# A nanobody interface on a Streptomyces repressor

The starting design was a 115-residue nanobody (VHH) modelled against the lactose phosphotransferase system repressor of an unclassified Streptomyces. The target sequence may represent one domain of that protein.

Target: MPRAQRTPGRGLPCEERRELIAGTVRTKGRVRVADLVRELGVSRMTIHRDLQHLDARGLVRRIRSGADSVDPVGPPDPVGPVDPTASTAPAA

Starting nanobody: QVQLQESGGGLVQAGGSLRLSCAVSGIIVSKALIYWYRQAPGKQRELVAIIAKNGDTIYADSAKGRFTISRDNTKNTVYLQMDNLKPEDTAVYYCNAFRGYELYWGQGTQVTVSS

Backbone model:
């Protein structure tokens, strides 16, 4: 039984890897270090450094086993018609 | 101004296929990380697929083998081909562009899979 993707390629440049991690955390809500190590093919230490860097920038929240999104939702709100009487804006 | 426009959602019977599109303006898709994710009723938002700047793809376990993310750089558009759809794939699907640690949002497109 073939496994799904093991590694997306050779090691990504540090900047792109950090961006990918940050975006993944934002979309999944939580990522584990072990999953990132497996998926990206880099060391646990590299993942921890990346998460520390992102946490310092406020882009993720580090936890013991990985990182949580600082915002668990993708879009900031359901972006639709601007309704000043909606519950999100008491008055305009 | 960065804009993302999702399209291609709708109602489809189980076993069917849909192709979602994310048309992007204001940034070059091959220079950004592009994500598809979805939020199903009663569930947390989850990643579906990523296409990296170099074209590498990553899929969530729920999408592997059924969904394919792709990119057309000449149209500055990213696609999500969804095959063998199931009722549990019912969700609002969003594309995001992530560049320089800034997220750019789509509005989402509803996919409903009837049994």
């Amino acid at each position: 039984m073939p496994r799904a993707q093991r590694t997306p390629g050779r090691g990504l440049p540090c900047e792109e890897r950090r961006e990918l991690i940050a975006g993944t955390v934002r979309t999944k809500g939580r990522v584990r270090v072990a999953d990132l190590v497996r998926e990206l093919g880099v060391s646990r230490m590299t993942i921890h450094r990346d998460l520390q860097h992102l946490d310092a920038r406020g882009l993720v929240r580090r936890i013991r086993s990985g990182a949580d999104s600082v915002d668990p939702v993708g879009p900031p709100d359901p972006v639709g018609p601007v309704d000043p009487t909606a519950s999100t804006a008491p008055a305009a | 101004q960065v804009q993302l426009q999702e399209s291609g959602g709708g109602l489809v019977q189980a076993g069917g296929s849909l192709r979602l599109s994310c048309a992007v303006s204001g940034i070059i898709v091959s220079k950004a990380l592009i994500y598809w994710y979805r939020q199903a009723p009663g569930k947390q938002r989850e990643l579906v697929a990523i296409i990296a700047k170099n074209g590498d793809t990553i899929y969530a376990d729920s999408a592997k083998g059924r969904f394919t993310i792709s990119r057309d750089n000449t149209k500055n558009t990213v696609y999500l081909q969804m095959d063998n759809l199931k009722p549990e794939d019912t969700a609002v699907y969003y594309c995001n562009a992530f560049r320089g640690y800034e997220l750019y949002w789509g509005q989402g497109t509803q996919v409903t899979v009837s049994s």

Residues are numbered sequentially along each chain, not by an antibody scheme. All structures, and all judgements of whether binding rose, fell or held, were computed rather than measured.

The nanobody lay along a target helix. From CDR1, Leu33 packed on the target's Glu19 and Leu20, while Tyr35 covered its Gly23 and Thr24. From CDR2, Lys53 formed a salt bridge with target Glu19. The CDR3 residues Phe98, Tyr101 and Leu103 lined the helix between target Arg18 and Arg26. The framework also took part, with Tyr37 on target Thr27 and Trp105 on the target loop from Gly74 to Pro76.

Each candidate carried one or two binder mutations and was compared with the template, the best design up to that point.

## The CDR loops around the helix

Following R99V, the complex showed about the same predicted binding. Arg99 in CDR3 had only grazed target Glu19, and valine made no lasting contact. Despite their opposite charges, the arginine and glutamate apparently contributed little as a pair. The template was kept.

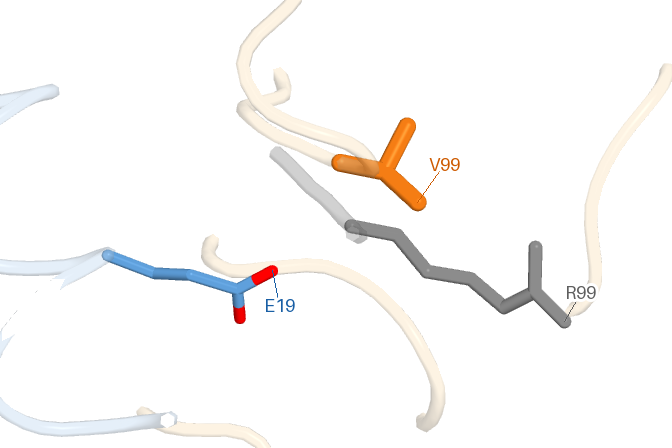
R99V near target Glu19, with the old side chain in gray, the new one in orange and target residues in blue. Each close-up shows one of several predicted models, with close polar atoms joined by dashes; a bond that most other predictions lack is treated as absent in the text.

The L33R candidate's predicted affinity fell below the template's. Leu33 had packed on target Glu19 and Leu20, whereas the arginine version could not be placed with confidence. A nearby glutamate can make arginine look attractive, but this site probably needed compact nonpolar packing more than a charge partner.

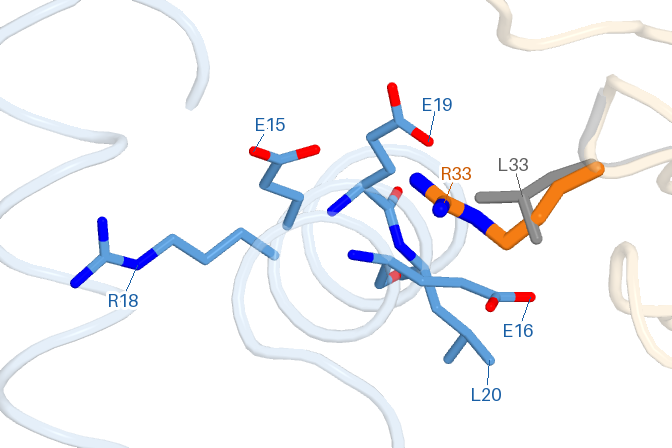
L33R, laid onto the earlier design's pose, beside target Glu16, Glu19 and Leu20.

Y59T gave a binder predicted to be about as tight as the template, which stayed in place. Tyr59 in CDR2 had rested on target Gln5, near the N terminus. The smaller threonine let that contact go, suggesting that it was worth little.

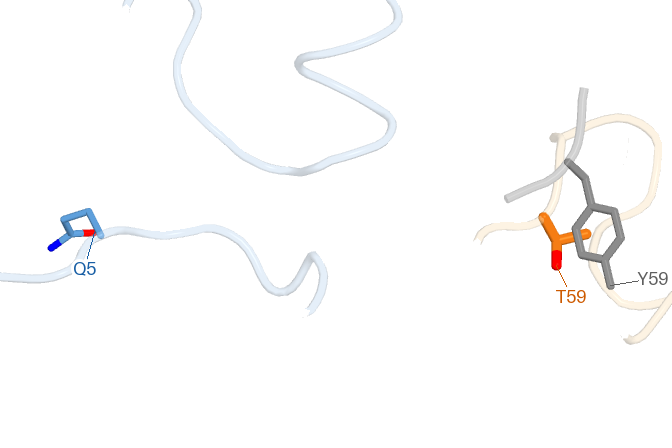
Y59T beside target Gln5.

At the same position, Y59E also looked like a wash in the models and was not adopted. Glutamate likewise had no steady hold on target Gln5. With both a small polar and an acidic replacement tolerated, the ring seemed dispensable.

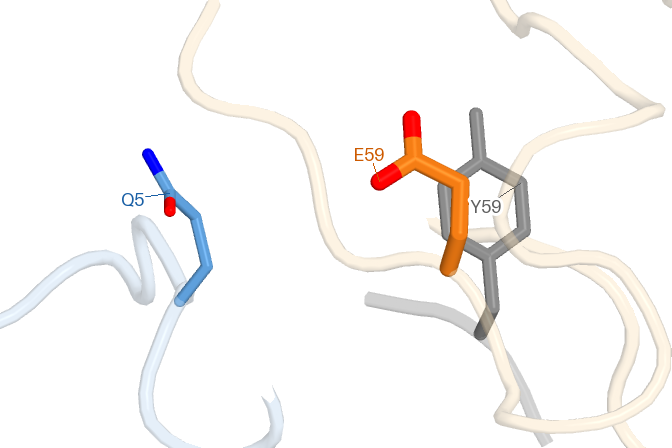
Y59E beside target Gln5.

For I50L with Y101E, the computed call was weaker binding, and no reliable pose emerged. Ile50 in CDR2 had only brushed target Leu20 and Thr24, but Tyr101 had spread across target Arg18, Glu19, Ala22, Leu54 and Leu59. Replacing that ring with an acid, near leucines and another acid, was the likelier cause, although the mutations were not tested separately.

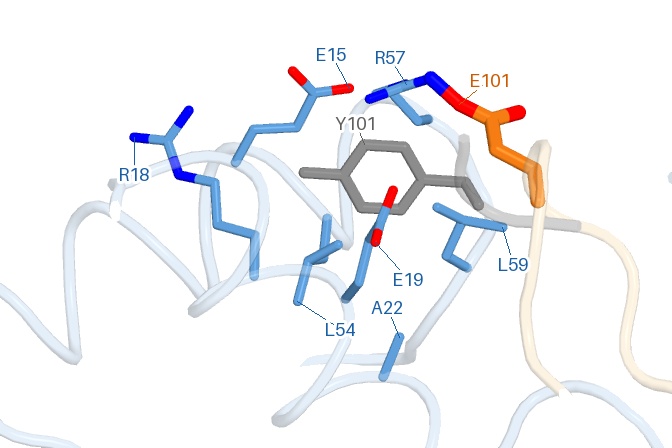
Y101E among target Arg18, Glu19, Ala22, Leu54 and Leu59.

L103I was predicted to reduce binding. Leu103 had packed on target Arg26, and the isoleucine candidate had no dependable pose. Isoleucine is the same size but branches closer to the backbone, so the difficulty may have been shape.

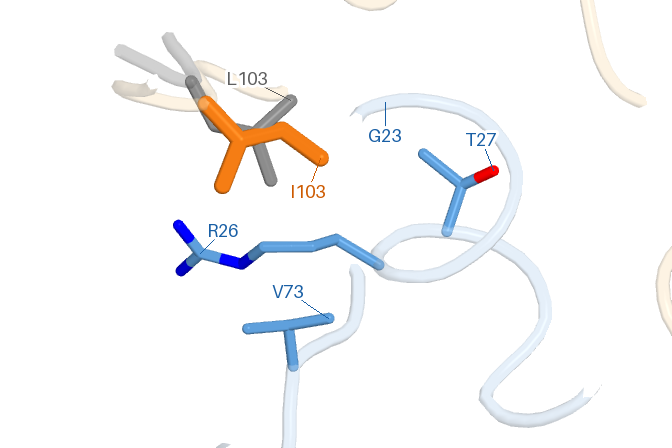
L103I near target Gly23, Arg26, Thr27 and Val73.

## The surfaces around target Glu19 and Leu20

With L33I, the complex showed improved predicted binding, and this candidate became the template. Ile33 packed on target Glu19 and Leu20 just as leucine had, while the binder's Ile58 gained a contact with target Leu40. Isoleucine's branching may have seated the binder better, but the unchanged partners at position 33 did not explain the gain.

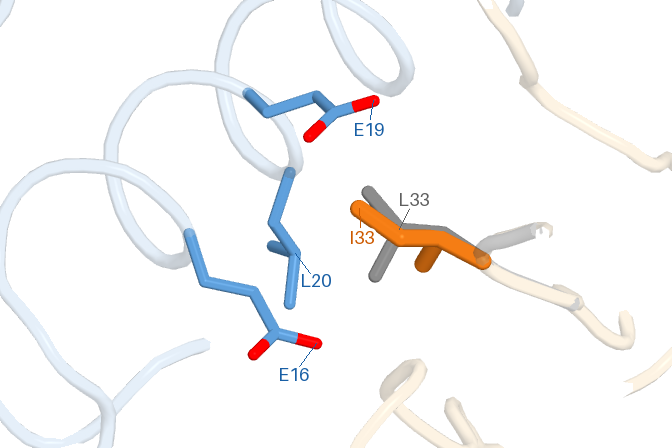
L33I beside target Glu16, Glu19 and Leu20, with the old binder laid onto the new pose.

The F98D candidate's predicted affinity sank far below the template's. Phe98 had covered target Glu19, Ala22 and Gly23, and aspartate left the binding mode uncertain. Alanine and glycine offer a shallow helix surface that suits a flat ring. Aspartate probably forfeited that packing while bringing a negative charge toward target Glu19.

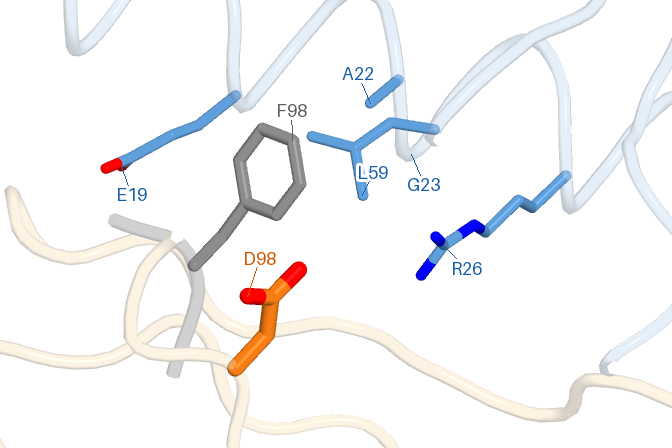
F98D near target Glu19, Ala22, Gly23 and Arg26.

I33V with D56Y produced a binder expected to be about as tight as the template, so neither was retained. The shorter Val33 kept target Leu20 but lost Glu19, and Tyr56 in CDR2 packed on target Leu12 as aspartate had. The pose shifted, bringing the binder's Ile58 onto target Leu20 and breaking the backbone hydrogen bond between binder Lys53 and target Glu16. Gains and losses may have cancelled.

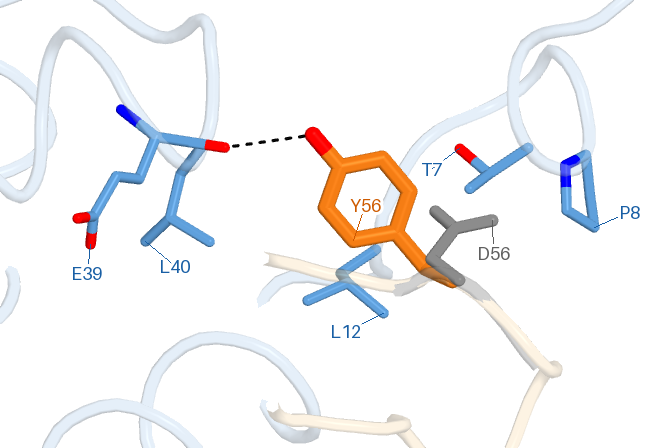
D56Y near target Pro8, Leu12 and Leu40, with the old binder laid onto the new pose.

I33K with T57V looked like a large downgrade in the models, with no convincing pose. Thr57 in CDR2 had made no steady target contact, whereas Ile33 had packed on target Glu19 and Leu20. The earlier arginine result pointed to lysine, another long cation, as the problem, though Val57 could not be cleared.

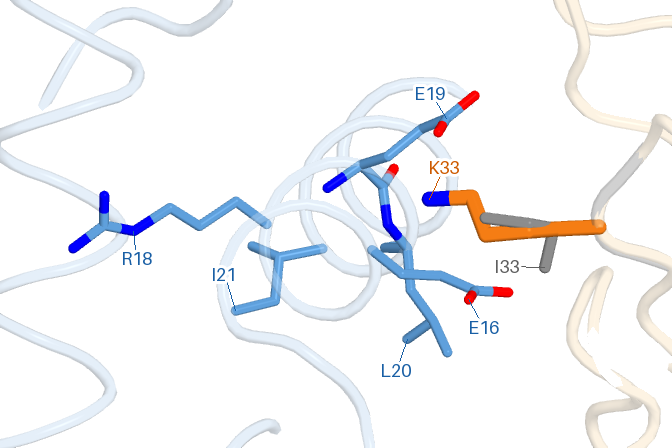
I33K, laid onto the earlier design's pose, near target Glu16, Glu19 and Leu20.

For I33L with A52P, the prediction was much weaker binding, and the complex could not be modelled confidently. Position 33 merely returned to the starting leucine, which had packed on target Glu19 and Leu20. Suspicion therefore fell on position 52, where alanine had lightly touched target Leu12 and Glu16. Proline restricts the backbone and lacks an amide hydrogen, so it may have distorted CDR2.

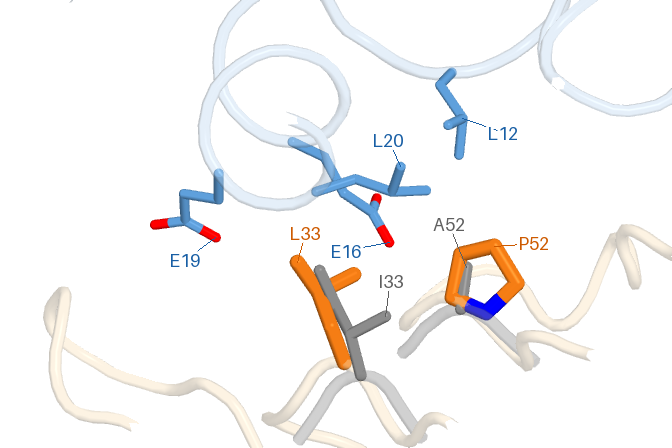
I33L and A52P near target Leu12, Glu16, Glu19 and Leu20.

A52L with L103A was predicted to enhance binding greatly, and both joined Ile33 in the new template. Leu52 packed on target Leu12 and Leu20, a nonpolar pair well matched to its side chain. Ala103 kept target Arg26 but gave up leucine's contact with Thr27.

The pose shifted too. The binder's Tyr35 gained a hydrogen bond to target Thr24 and packing on Thr27, and its Tyr37 gained a hydrogen bond to target Thr27. Binder Lys53 left target Glu16, and binder Ile58 left target Leu40. Added bulk at 52 and reduced bulk at 103 plausibly let the nanobody settle along the helix, but neither mutation could be credited alone.

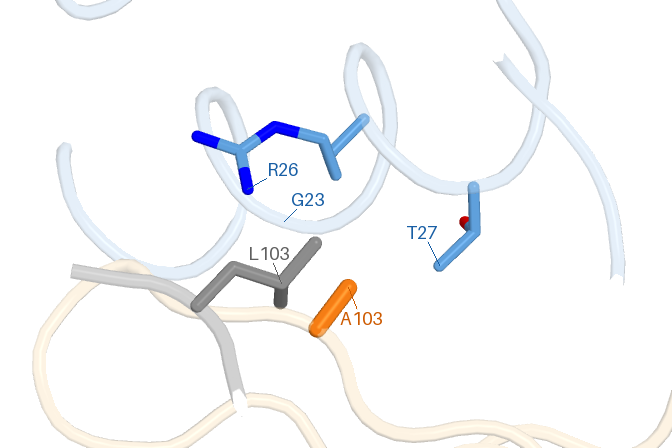
L103A near target Gly23, Arg26 and Thr27.

## CDR1 and the neighbouring CDR2 loop

After V29A with K31R, predicted binding was essentially unchanged, and the template stood. Neither CDR1 position engaged the target steadily, before or after. The binder's Tyr94 picked up target Pro76, with no evident benefit.

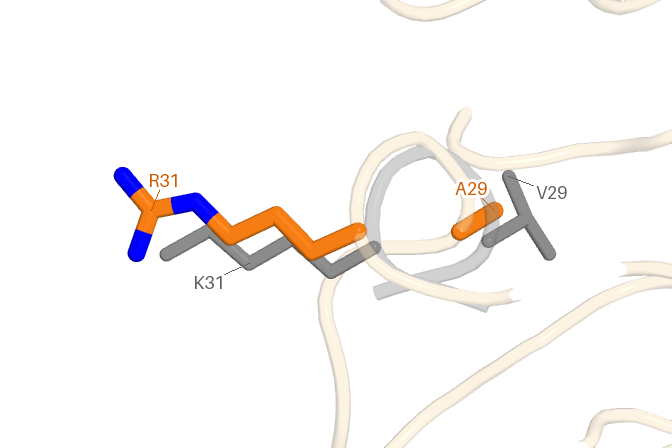
V29A and K31R, with no target residue close enough to be drawn.

The I34T candidate's predicted affinity stayed level with the template's, and it was set aside. Although position 34 lay between two contacting residues, neither isoleucine nor threonine held the target. Side chains alternate direction along a strand, so this one probably faced away.

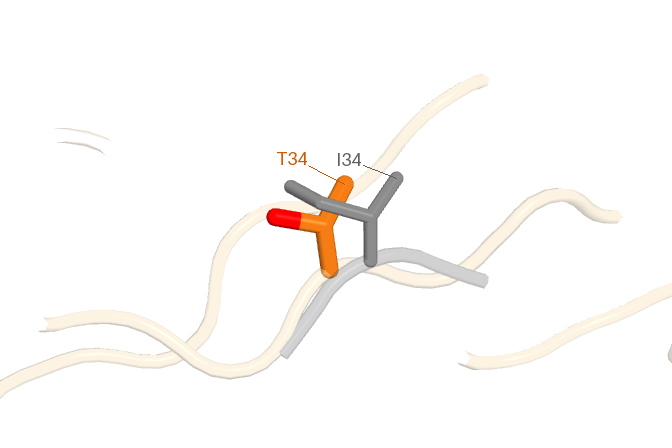
I34T, with no target residue close enough to be drawn.

I28P with I34T gave a binder modelled as roughly equal to the template, which was again kept. Neither position made steady target contact in either form. Proline was apparently tolerated in this part of CDR1, away from the binding surface.

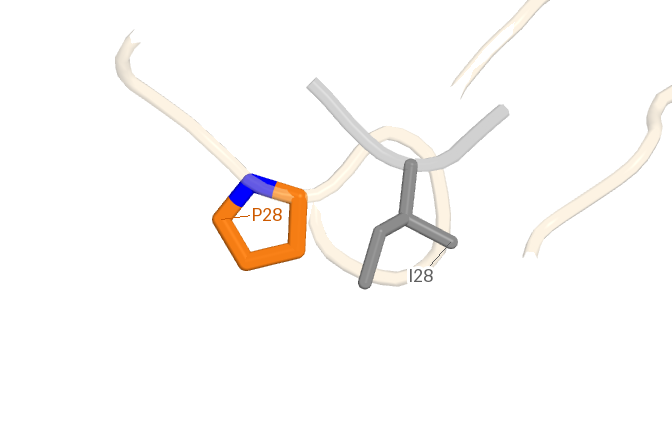
I28P, with no target residue close enough to be drawn.

Y35S came out of the calculation as a major downgrade. Tyr35 had packed on target Gly23, Thr24 and Thr27, and had hydrogen-bonded to the backbone of target Leu20 and to both backbone and side chain of Thr24. Serine kept none of this, presumably because its hydroxyl lacked the reach. The pose moved, and binder Tyr94, Asn96 and Phe98 lost target Pro75, Thr27 and Arg26, respectively. New backbone hydrogen bonds from binder Lys53 and Gly100 to target Glu16 and Glu19 did not compensate.

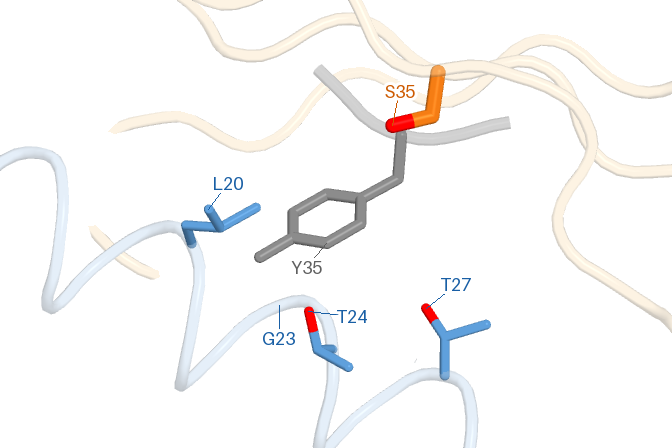
Y35S near target Leu20, Gly23, Thr24 and Thr27.

For V29A alone, the computed call was no real change, and it was not carried forward. Position 29 still had no steady target partner. The binder's Ile58 lost target Pro8, which suggested that this contact was minor.

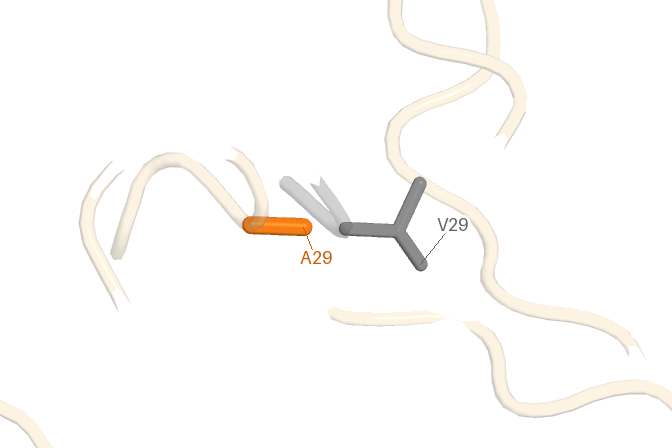
V29A, with no target residue close enough to be drawn.

K53R was predicted to weaken binding. Lys53 had formed a salt bridge with target Glu19. Arginine kept it and also engaged target Glu16 through a salt bridge, packing and a backbone hydrogen bond. These contacts did not explain the decline, a reminder that a richer set of interactions need not make a better design.

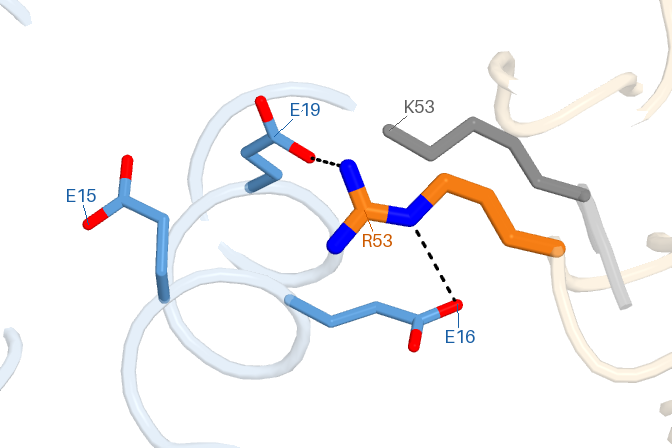
K53R near target Glu15, Glu16 and Glu19.

Following Y35L, the complex showed severely impaired predicted binding. Leucine only skimmed target Leu20, in place of tyrosine's packing and hydrogen bonds along the helix. As the pose shifted, binder Tyr37 and Asn96 lost their hydrogen bond and packing, respectively, with target Thr27, and binder Tyr94 lost target Pro75. Binder Lys53 returned to target Glu16 and binder Tyr101 hydrogen-bonded to target Glu15, without offsetting the loss. Together with serine, this suggested that neither a short hydroxyl side chain nor aliphatic bulk could replace tyrosine.

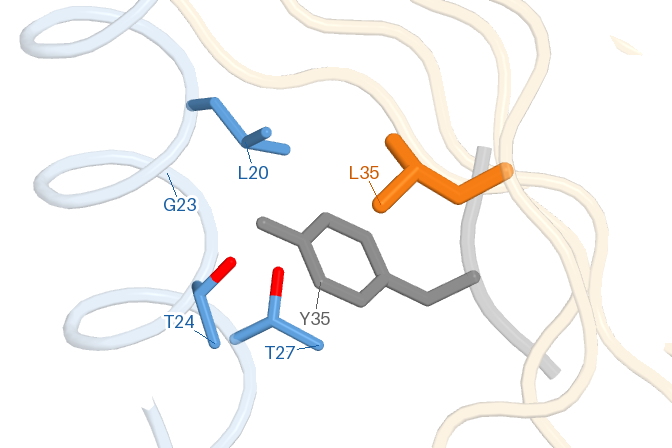
Y35L near target Leu20, Gly23, Thr24 and Thr27.

## What the target asked of a binder

The best design carried L33I, A52L and L103A. It was predicted to bind far better than the start, with moderate confidence in its modelled interface.

Final nanobody: QVQLQESGGGLVQAGGSLRLSCAVSGIIVSKAIIYWYRQAPGKQRELVAIILKNGDTIYADSAKGRFTISRDNTKNTVYLQMDNLKPEDTAVYYCNAFRGYEAYWGQGTQVTVSS

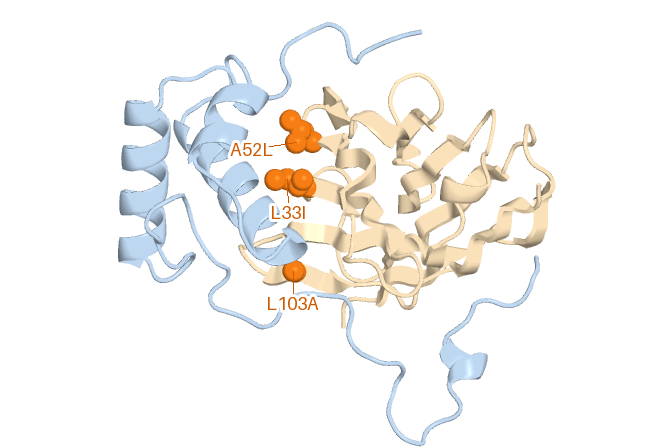
The final complex, with the target in pale blue, the binder in pale orange and side chains that differ from the start as orange spheres.

The predictions favored aromatic cover along the target helix: Tyr35 for packing and hydrogen bonds around target Gly23 and Thr24, and Phe98 over target Ala22 and Gly23. Tyr101, reaching target Leu59, probably belonged with them, though it was changed only in a pair. Around target Leu12 and Leu20, they favored branched nonpolar side chains, namely Ile33 and Leu52, the latter together with a small Ala103 against target Arg26. Lysine was preferred to arginine at 53, opposite target Glu19. In the framework, Tyr37, Arg45, Tyr94 and Trp105 held target Thr27 and the loop around Pro75 between them, but were never varied.

Binder positions 28, 29, 31, 34, 59 and 99 tolerated the changes tried, without predicted gain. The models argued against replacing Tyr35, placing aspartate at 98, arginine at 33 or isoleucine at 103, and, from paired mutations only, lysine at 33, proline at 52 and glutamate at 101. Although the site bore many charges, the predictions favored close-fitting nonpolar and aromatic side chains over added charge.